# Nanobody mutations at an interface with ribosome silencing factor

Target, ribosome silencing factor from *Desulfonatronovibrio*: MNDKPESLKKVNIILNNKLKMLGGLLSDKKARDILLFNVSNYSSVFEGIIVATAHGNRHCRALADHLLDEIKKQNLEYLGMEGYQEGEWILLDLNEIIIHLFTEETRLFYNLEGFWTKGSKIELTETPGTNS

Starting binder, a 118-residue nanobody: QVKLEESGGGLVQAGGSLRLSCAASGSILIIYRMGWFRQAPGKEREFVADIILFRNRTYYADSVKGRFTIYRDNYKNTVYLQMNSLKPEDTAVYYCNAKTWFSPGDYWGQGTQVTVSS

Predicted structure:
């Protein structure tokens, strides 16, 4: 039985808290169907995935804008973003966390709910630091 | 949903070069990572190189660093492995691999044989 190093256990706790904080922001901004996954056991490139649904293209871009503001405020690592102009599928690359924002039509097309069976799903419990 | 088709394998003398190609078709927009693994007879399949498509970032096994180069074309659905300074120990079946955002399982090509003669 080979246990994870103690530093890896700490990284998982910190990662899960970041996922919950970003998921809370998306919830506060009215994103729907928010999923948070710890995928560190399945990927060496990134360790967390967030999926959320926007009402439409403008809302999808607005969610991305809110995330970018929070990333800057929290001094989180940010490597780039794709799909912003179209607003149908926006990917934000935070290095360790990848955020996928979809319109509902695009999310249904890729049948995302059927694909996330191996990641550790994290339930939203509260919004950390909810001072406006 | 994703199909991978390798090409470019063959027989080459030690010190020579080959370029492998892997073309992806089907639901290619969901692919975030493509790469190459190889398997010599009686050995486990081992990582060779890959590229993280949305970052254009490449990674190599130590045994091939400086000799192999992975890159993608302008179409973004084809990945190449340029193999230079080939050695007999590079002899293997080379498999294309793809990872997608929405499935934990990998997609694999059928493999292409690379044989390096001394």
């Amino acid at each position: 039985m080979n246990d994870k190093p103690e530093s890896l256990k700490k990284v998982n706790i910190i990662l899960n808290n970041k996922l919950k904080m970003l998921g809370g922001l998306l919830s506060d901004k009215k994103a729907r169907d928010i999923l948070l996954f710890n995928v560190s056991n399945y990927s060496s490139v990134f360790e967390g995935i967030i999926v959320a649904t926007a009402h439409g293209n403008r809302h999808c871009r607005a969610l991305a804008d809110h995330l970018l503001d929070e990333i800057k405020k929290q001094n989180l690592e940010y490597l780039g973003m794709e799909g912003y102009q179209e607003g149908e599928w926006i990917l934000l690359d935070l290095n360790e966390i990848i955020i996928h924002l979809f319109t509902e039509e695009t999310r249904l097309f890729y049948n995302l709910e059927g694909f996330w069976t191996k990641g550790s799903k994290i339930e939203l419990t509260e919004t950390p630091g909810t001072n406006s | 949903q994703v199909k991978l088709e390798e090409s470019g394998g063959g027989l080459v003398q030690a010190g020579g070069s080959l370029r492998l190609s892997c073309a992806a078709s089907g639901s290619i927009l969901i692919i975030y990572r493509m790469g190459w693994f190889r398997q010599a007879p009686g050995k486990e399949r081992e990582f060779v190189a890959d590229i993280i498509l949305f970052r254009n970032r490449t990674y190599y096994a130590d045994s091939v660093k400086g000799r192999f180069t992975i890159y993608r074309d302008n179409y973004k659905n084809t990945v190449y492995l340029q193999m230079n300074s080939l050695k007999p120990e590079d002899t293997a079946v080379y498999y294309c691999n793809a990872k997608t955002w929405f499935s934990p399982g990998d997609y694999w090509g059928q493999g292409t044989q690379v044989t390096v003669s001394s």

The site combines target strand residues, including W89, L91, D93, I98 and H100, with helical Y110 and loop residues such as V45, F46, L112 and F115. It is largely hydrophobic, and the binder meets it with its loops CDR1, CDR2 and CDR3. Numbering is sequential along each chain and follows no antibody scheme.

All structures and binding changes are computed predictions, not observations. Each variant is made from and compared with the working design, the best so far.

## CDR3 and CDR1 around target W89

Carrying W101D+F102I, the binder forms a far weaker predicted interaction than the starting design. In CDR3, W101 originally lies against target F46, W89, L91, I98 and H100, while binder F102 meets target W89, F102, Y110, L112, F115 and W116. The variant cannot be placed reliably. A carboxylate probably suits this nonpolar surface poorly, although either mutation could be responsible.

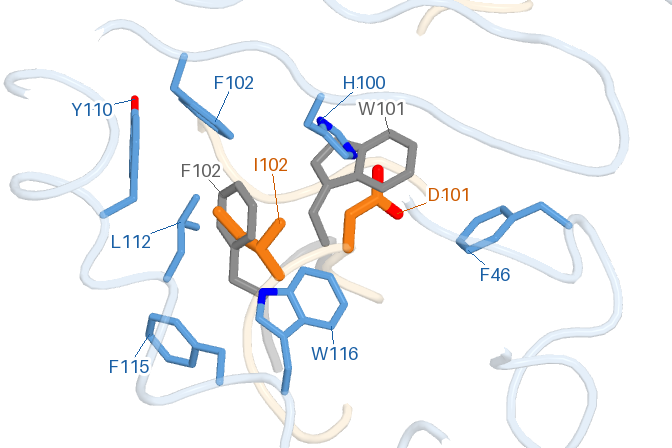
W101D+F102I overlaid on the earlier pose near target F46, H100 and F115, with old side chains gray, new ones orange and target residues blue. Only one of the repeated predictions is pictured each time, with dashes for its possible hydrogen bonds; some don't hold up in repeat predictions, and the text doesn't count them.

With L29A+I30L, the binder is predicted to rank above the starting design, and this variant becomes the working design. In CDR1, position 29 exchanges contact with target W89 for Y110, while L30 touches both rings, as I30 did. A smaller residue beside a differently branched one may fit these aromatics better.

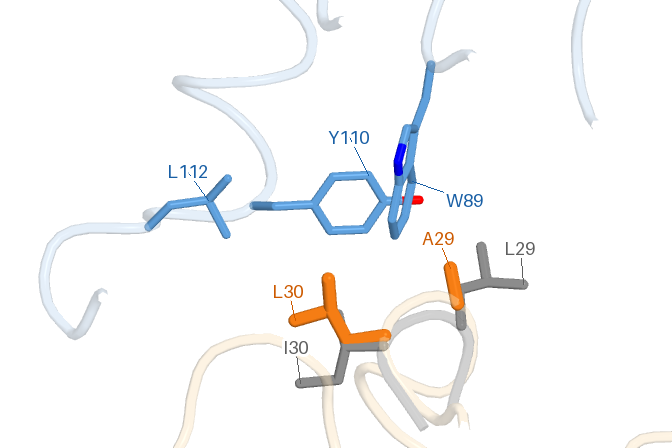
L29A+I30L beside target W89, Y110 and L112.

## CDR2 and the neighboring loops

After L30R+R55F, the binder is expected to show a large loss in affinity relative to the working design. Before mutation, R55 in CDR2 forms a salt bridge with target D93, hydrogen-bonds to the backbone of target V45 and N95, and touches target L79. No dependable pose emerges, but phenylalanine cannot supply those polar bonds, and R30 puts charge at a previously hydrophobic contact.

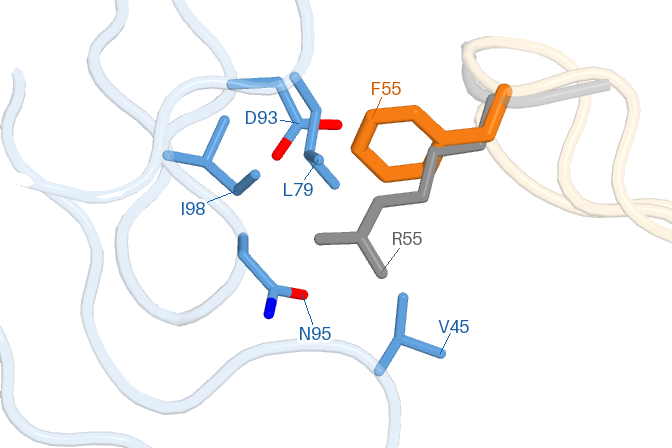
R55F overlaid on the earlier pose near target V45, D93 and N95.

Carrying F54W+W101F, the binder is modelled to interact far more weakly than the working design. F54 in CDR2 normally rests against target V45, D93 and I98. The variant's placement is uncertain; tryptophan may crowd that space, while phenylalanine at 101 may cover too little of the patch around target W89 and L91.

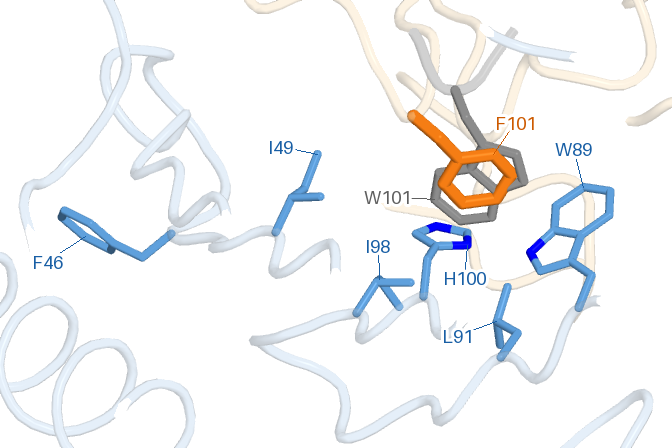
W101F among target F46, W89, L91, I98 and H100.

With I52R+F102Y, the binder's predicted rank falls far below the working design. There, I52 in CDR2 touches target V45, and binder F102 sits among target V51, H100, F102, L112 and F115. Added charge or a hydroxyl could be costly in these mostly nonpolar surroundings, although no reliable pose confirms this.

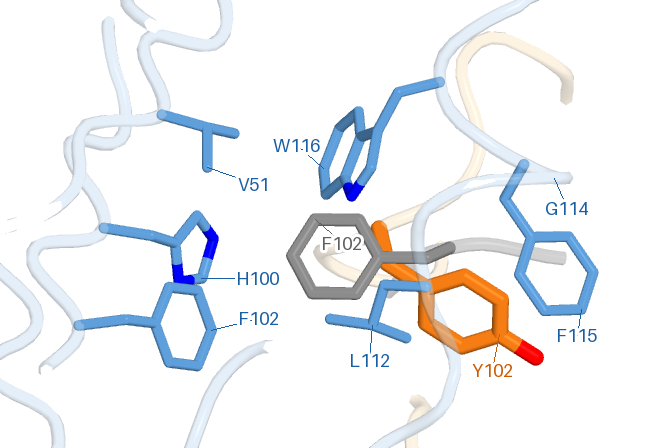
Binder F102Y near target V51, H100, F102, L112 and F115.

## CDR1 and the edges of the site

After Y32I+S103W, the computed affinity drops far below that of the working design. In CDR3, where serine only grazes target W116, W103 lies against target Y42 and W116 and makes a backbone-to-backbone hydrogen bond with target F115. However, position 32 in CDR1 loses target F46, and binder F54 loses target V45. These losses may outweigh the new contacts.

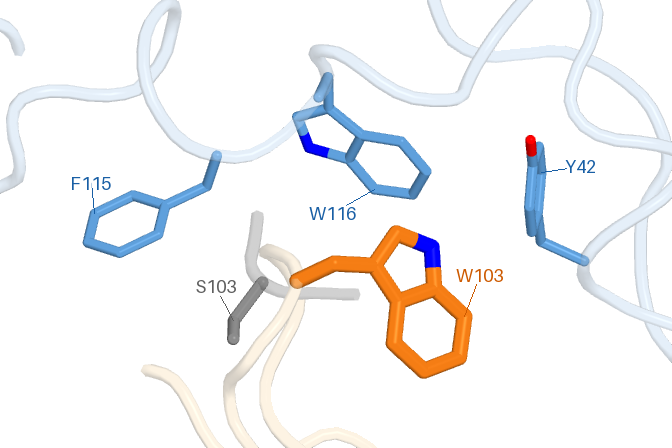
S103W beside target Y42, F115 and W116.

Carrying R33F+R55Y, the binder forms a much weaker predicted interaction than the working design. The mutations replace a CDR1 arginine that touches target V45 and the CDR2 arginine paired with target D93. The variant has no convincing pose, but loss of the salt bridge is a plausible contributor, since tyrosine lacks positive charge.

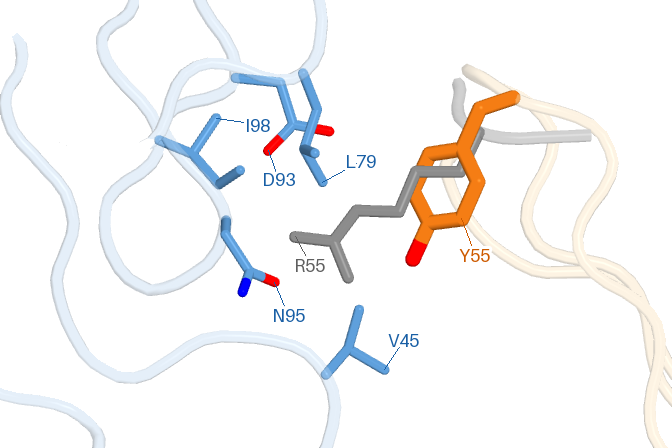
R55Y overlaid on the earlier pose near target V45, D93 and N95.

With A29F+L30G, the binder is expected to rank below the working design. F29 finds no stable partner to replace target Y110, and G30 only brushes target W89. Binder F54 trades target V45 for F46, and W101 gains target F115, but these changes apparently fail to offset the lost CDR1 packing.

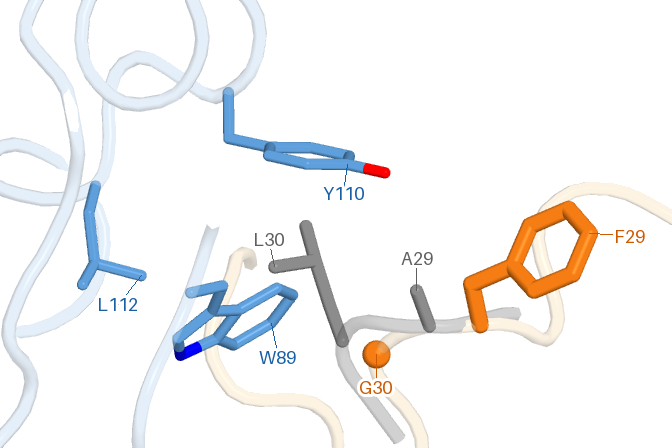
A29F+L30G near target W89, Y110 and L112.

After L30R+F54V, the binder shows a large predicted loss in affinity against the working design. Its pose is unresolved. Arginine may be a poor substitute for leucine against target W89 and Y110, and valine may be too short to span target V45, D93 and I98.

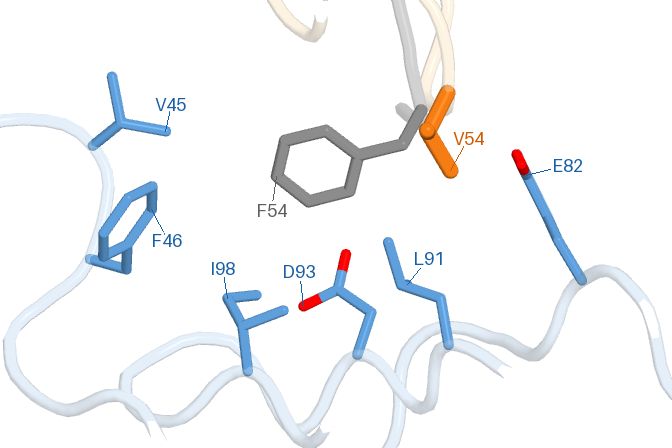
F54V overlaid on the earlier pose near target V45, D93 and I98.

Carrying R33Q+M34V, the binder forms a stronger modelled interaction than the working design, and both CDR1 mutations are carried forward. Q33 makes only marginal contact with target V45, against which R33 rested, and neither residue at 34 engages the target steadily. The contacts do not explain the gain.

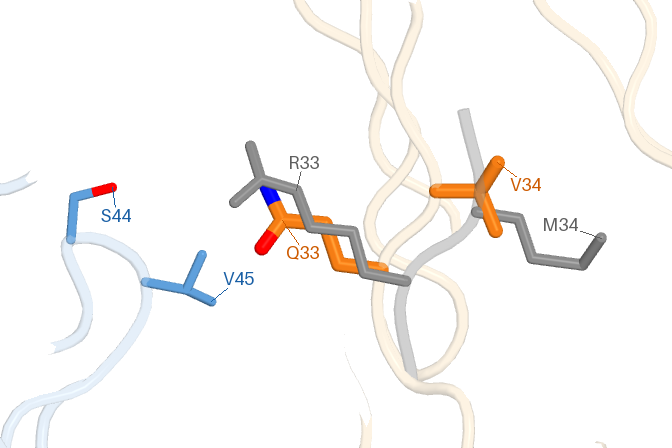
R33Q+M34V with target S44 and V45.

## Target D93 and the surface around Y110 and F115

With R55H+F102I, the binder is predicted to rank far below the new working design. H55 still touches target L79 and hydrogen-bonds to D93, but the salt bridge and backbone bonds disappear. I102 meets target L112, G114 and F115 while losing V51, H100 and F102. The pose shifts, with binder W101 gaining target F115 and binder F54 losing target V45. Both replacements may lack the reach of the originals.

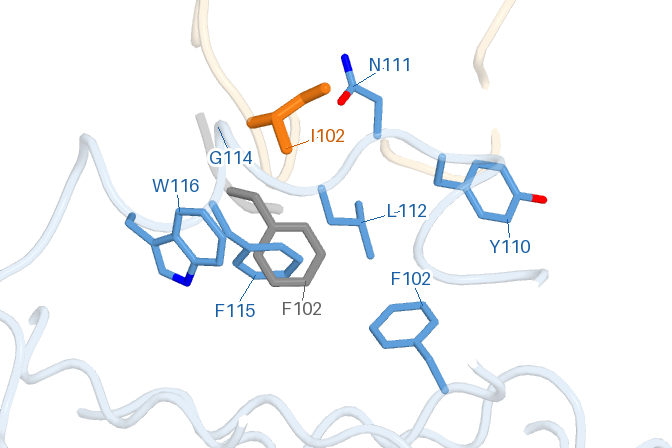
Binder F102I near target F102, L112, G114 and F115.

After Y32L+F102N, the binder is expected to lose affinity relative to the working design. L32 preserves contact with target F46, whereas N102 retains only target F115. Binder W101 adds target L112 and a backbone hydrogen bond to W116, and binder P104 reaches target F115. These additions seem insufficient to replace the ring at 102, though Y32L may also contribute.

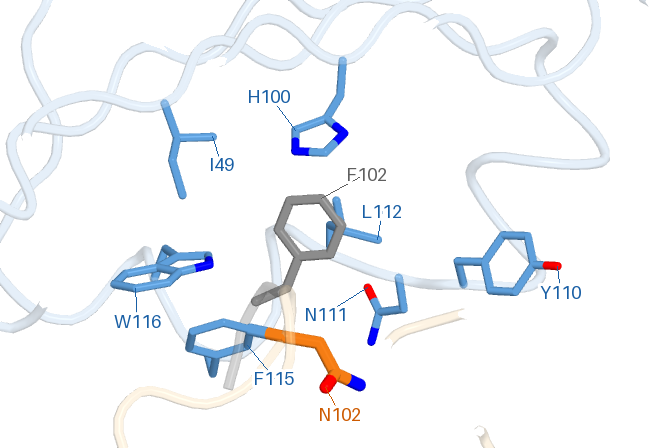
Binder F102N near target H100, L112, F115 and W116.

Carrying A29F+V34M, the binder has a weaker computed interaction than the working design. F29 touches target Y110 just as alanine does, and the restored methionine has no lasting target contact. The contacts leave this loss unexplained.

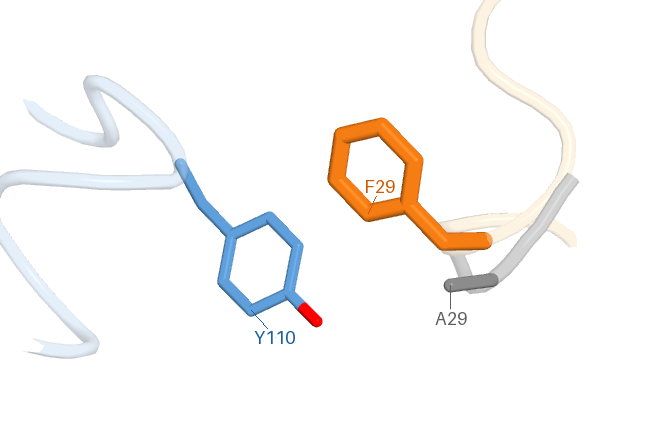
A29F beside target Y110.

With R55Y+F102Y, the binder's modelled rank lies far below the working design. No trustworthy pose is available. Y55 cannot form the salt bridge to target D93, and Y102 adds a hydroxyl to a ring formerly near target V51 and L112. Each has appeared in another strongly disfavored variant, but neither is tested alone.

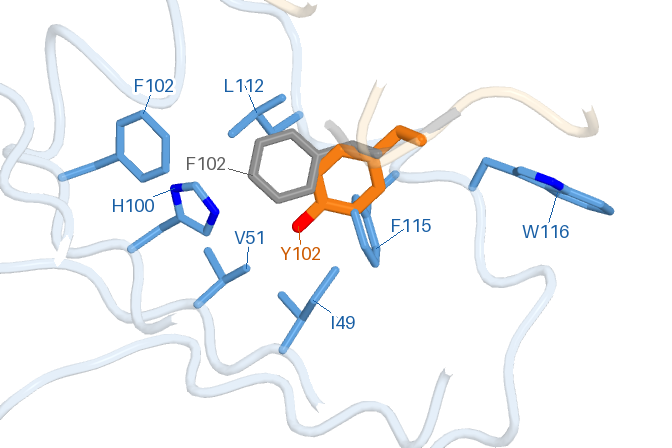
Binder F102Y overlaid on the earlier pose near target V51, H100, L112 and F115.

After R55K+S103I, the binder is predicted to show a large loss in affinity relative to the working design. K55 keeps the salt bridge with target D93 but loses target L79 and the backbone bonds to V45 and N95. I103 meets target F115 in place of serine's glancing contact with W116. Positive charge alone may therefore be insufficient at 55, although S103I could share the cost.

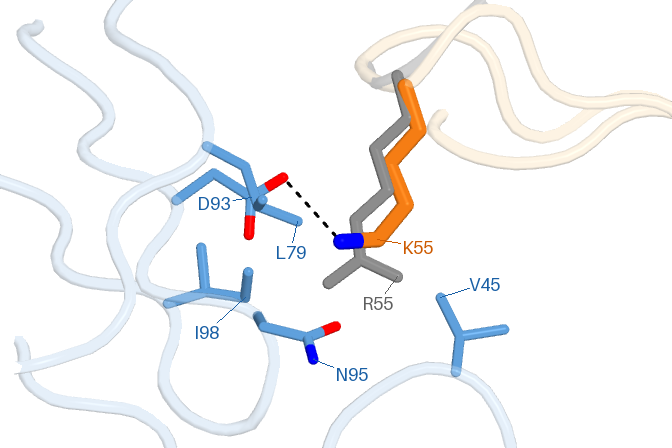
R55K near target V45, L79, D93 and N95.

## The whole interface

The best design carries L29A+I30L+R33Q+M34V and is predicted to rank far above the start, with moderate confidence in its modelled interface.

Final sequence: QVKLEESGGGLVQAGGSLRLSCAASGSIALIYQVGWFRQAPGKEREFVADIILFRNRTYYADSVKGRFTIYRDNYKNTVYLQMNSLKPEDTAVYYCNAKTWFSPGDYWGQGTQVTVSS

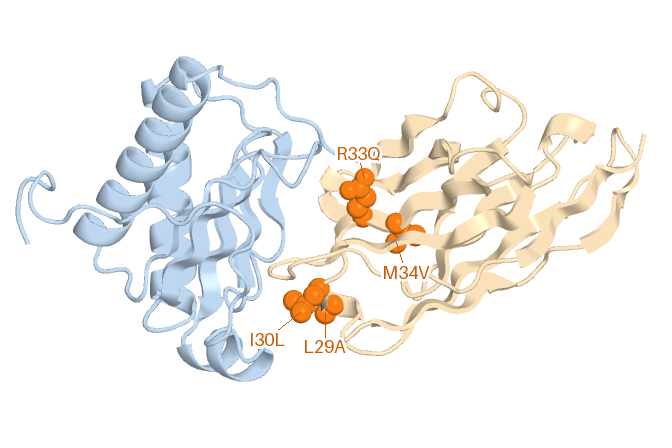
The final complex, with the target pale blue, the binder pale orange and side chains that differ from the start as orange spheres.

The predictions favor an aromatic core: binder W101 against target F46, W89, L91, I98 and H100; binder F102 against target V51, H100, F102, L112 and F115; and binder F54 against target V45, L91, D93 and I98. Beside it they favor arginine at 55, whose guanidinium can pair with target D93 while donating hydrogen bonds to the target backbone.

Around this core, the favored binder places small A29 on target Y110, aliphatic L30 on target W89 and Y110, aromatic Y32 on target F46, and I52 on target V45. Binder Q33 and V34 are preferred as a pair despite little direct contact.

The predictions argue against charge at binder positions 30, 52 or 101, phenylalanine at 29, bulk at 103, and every tested replacement of Y32, F54, R55, W101 or F102. Because all mutations come in pairs, these preferences at single positions remain inferences.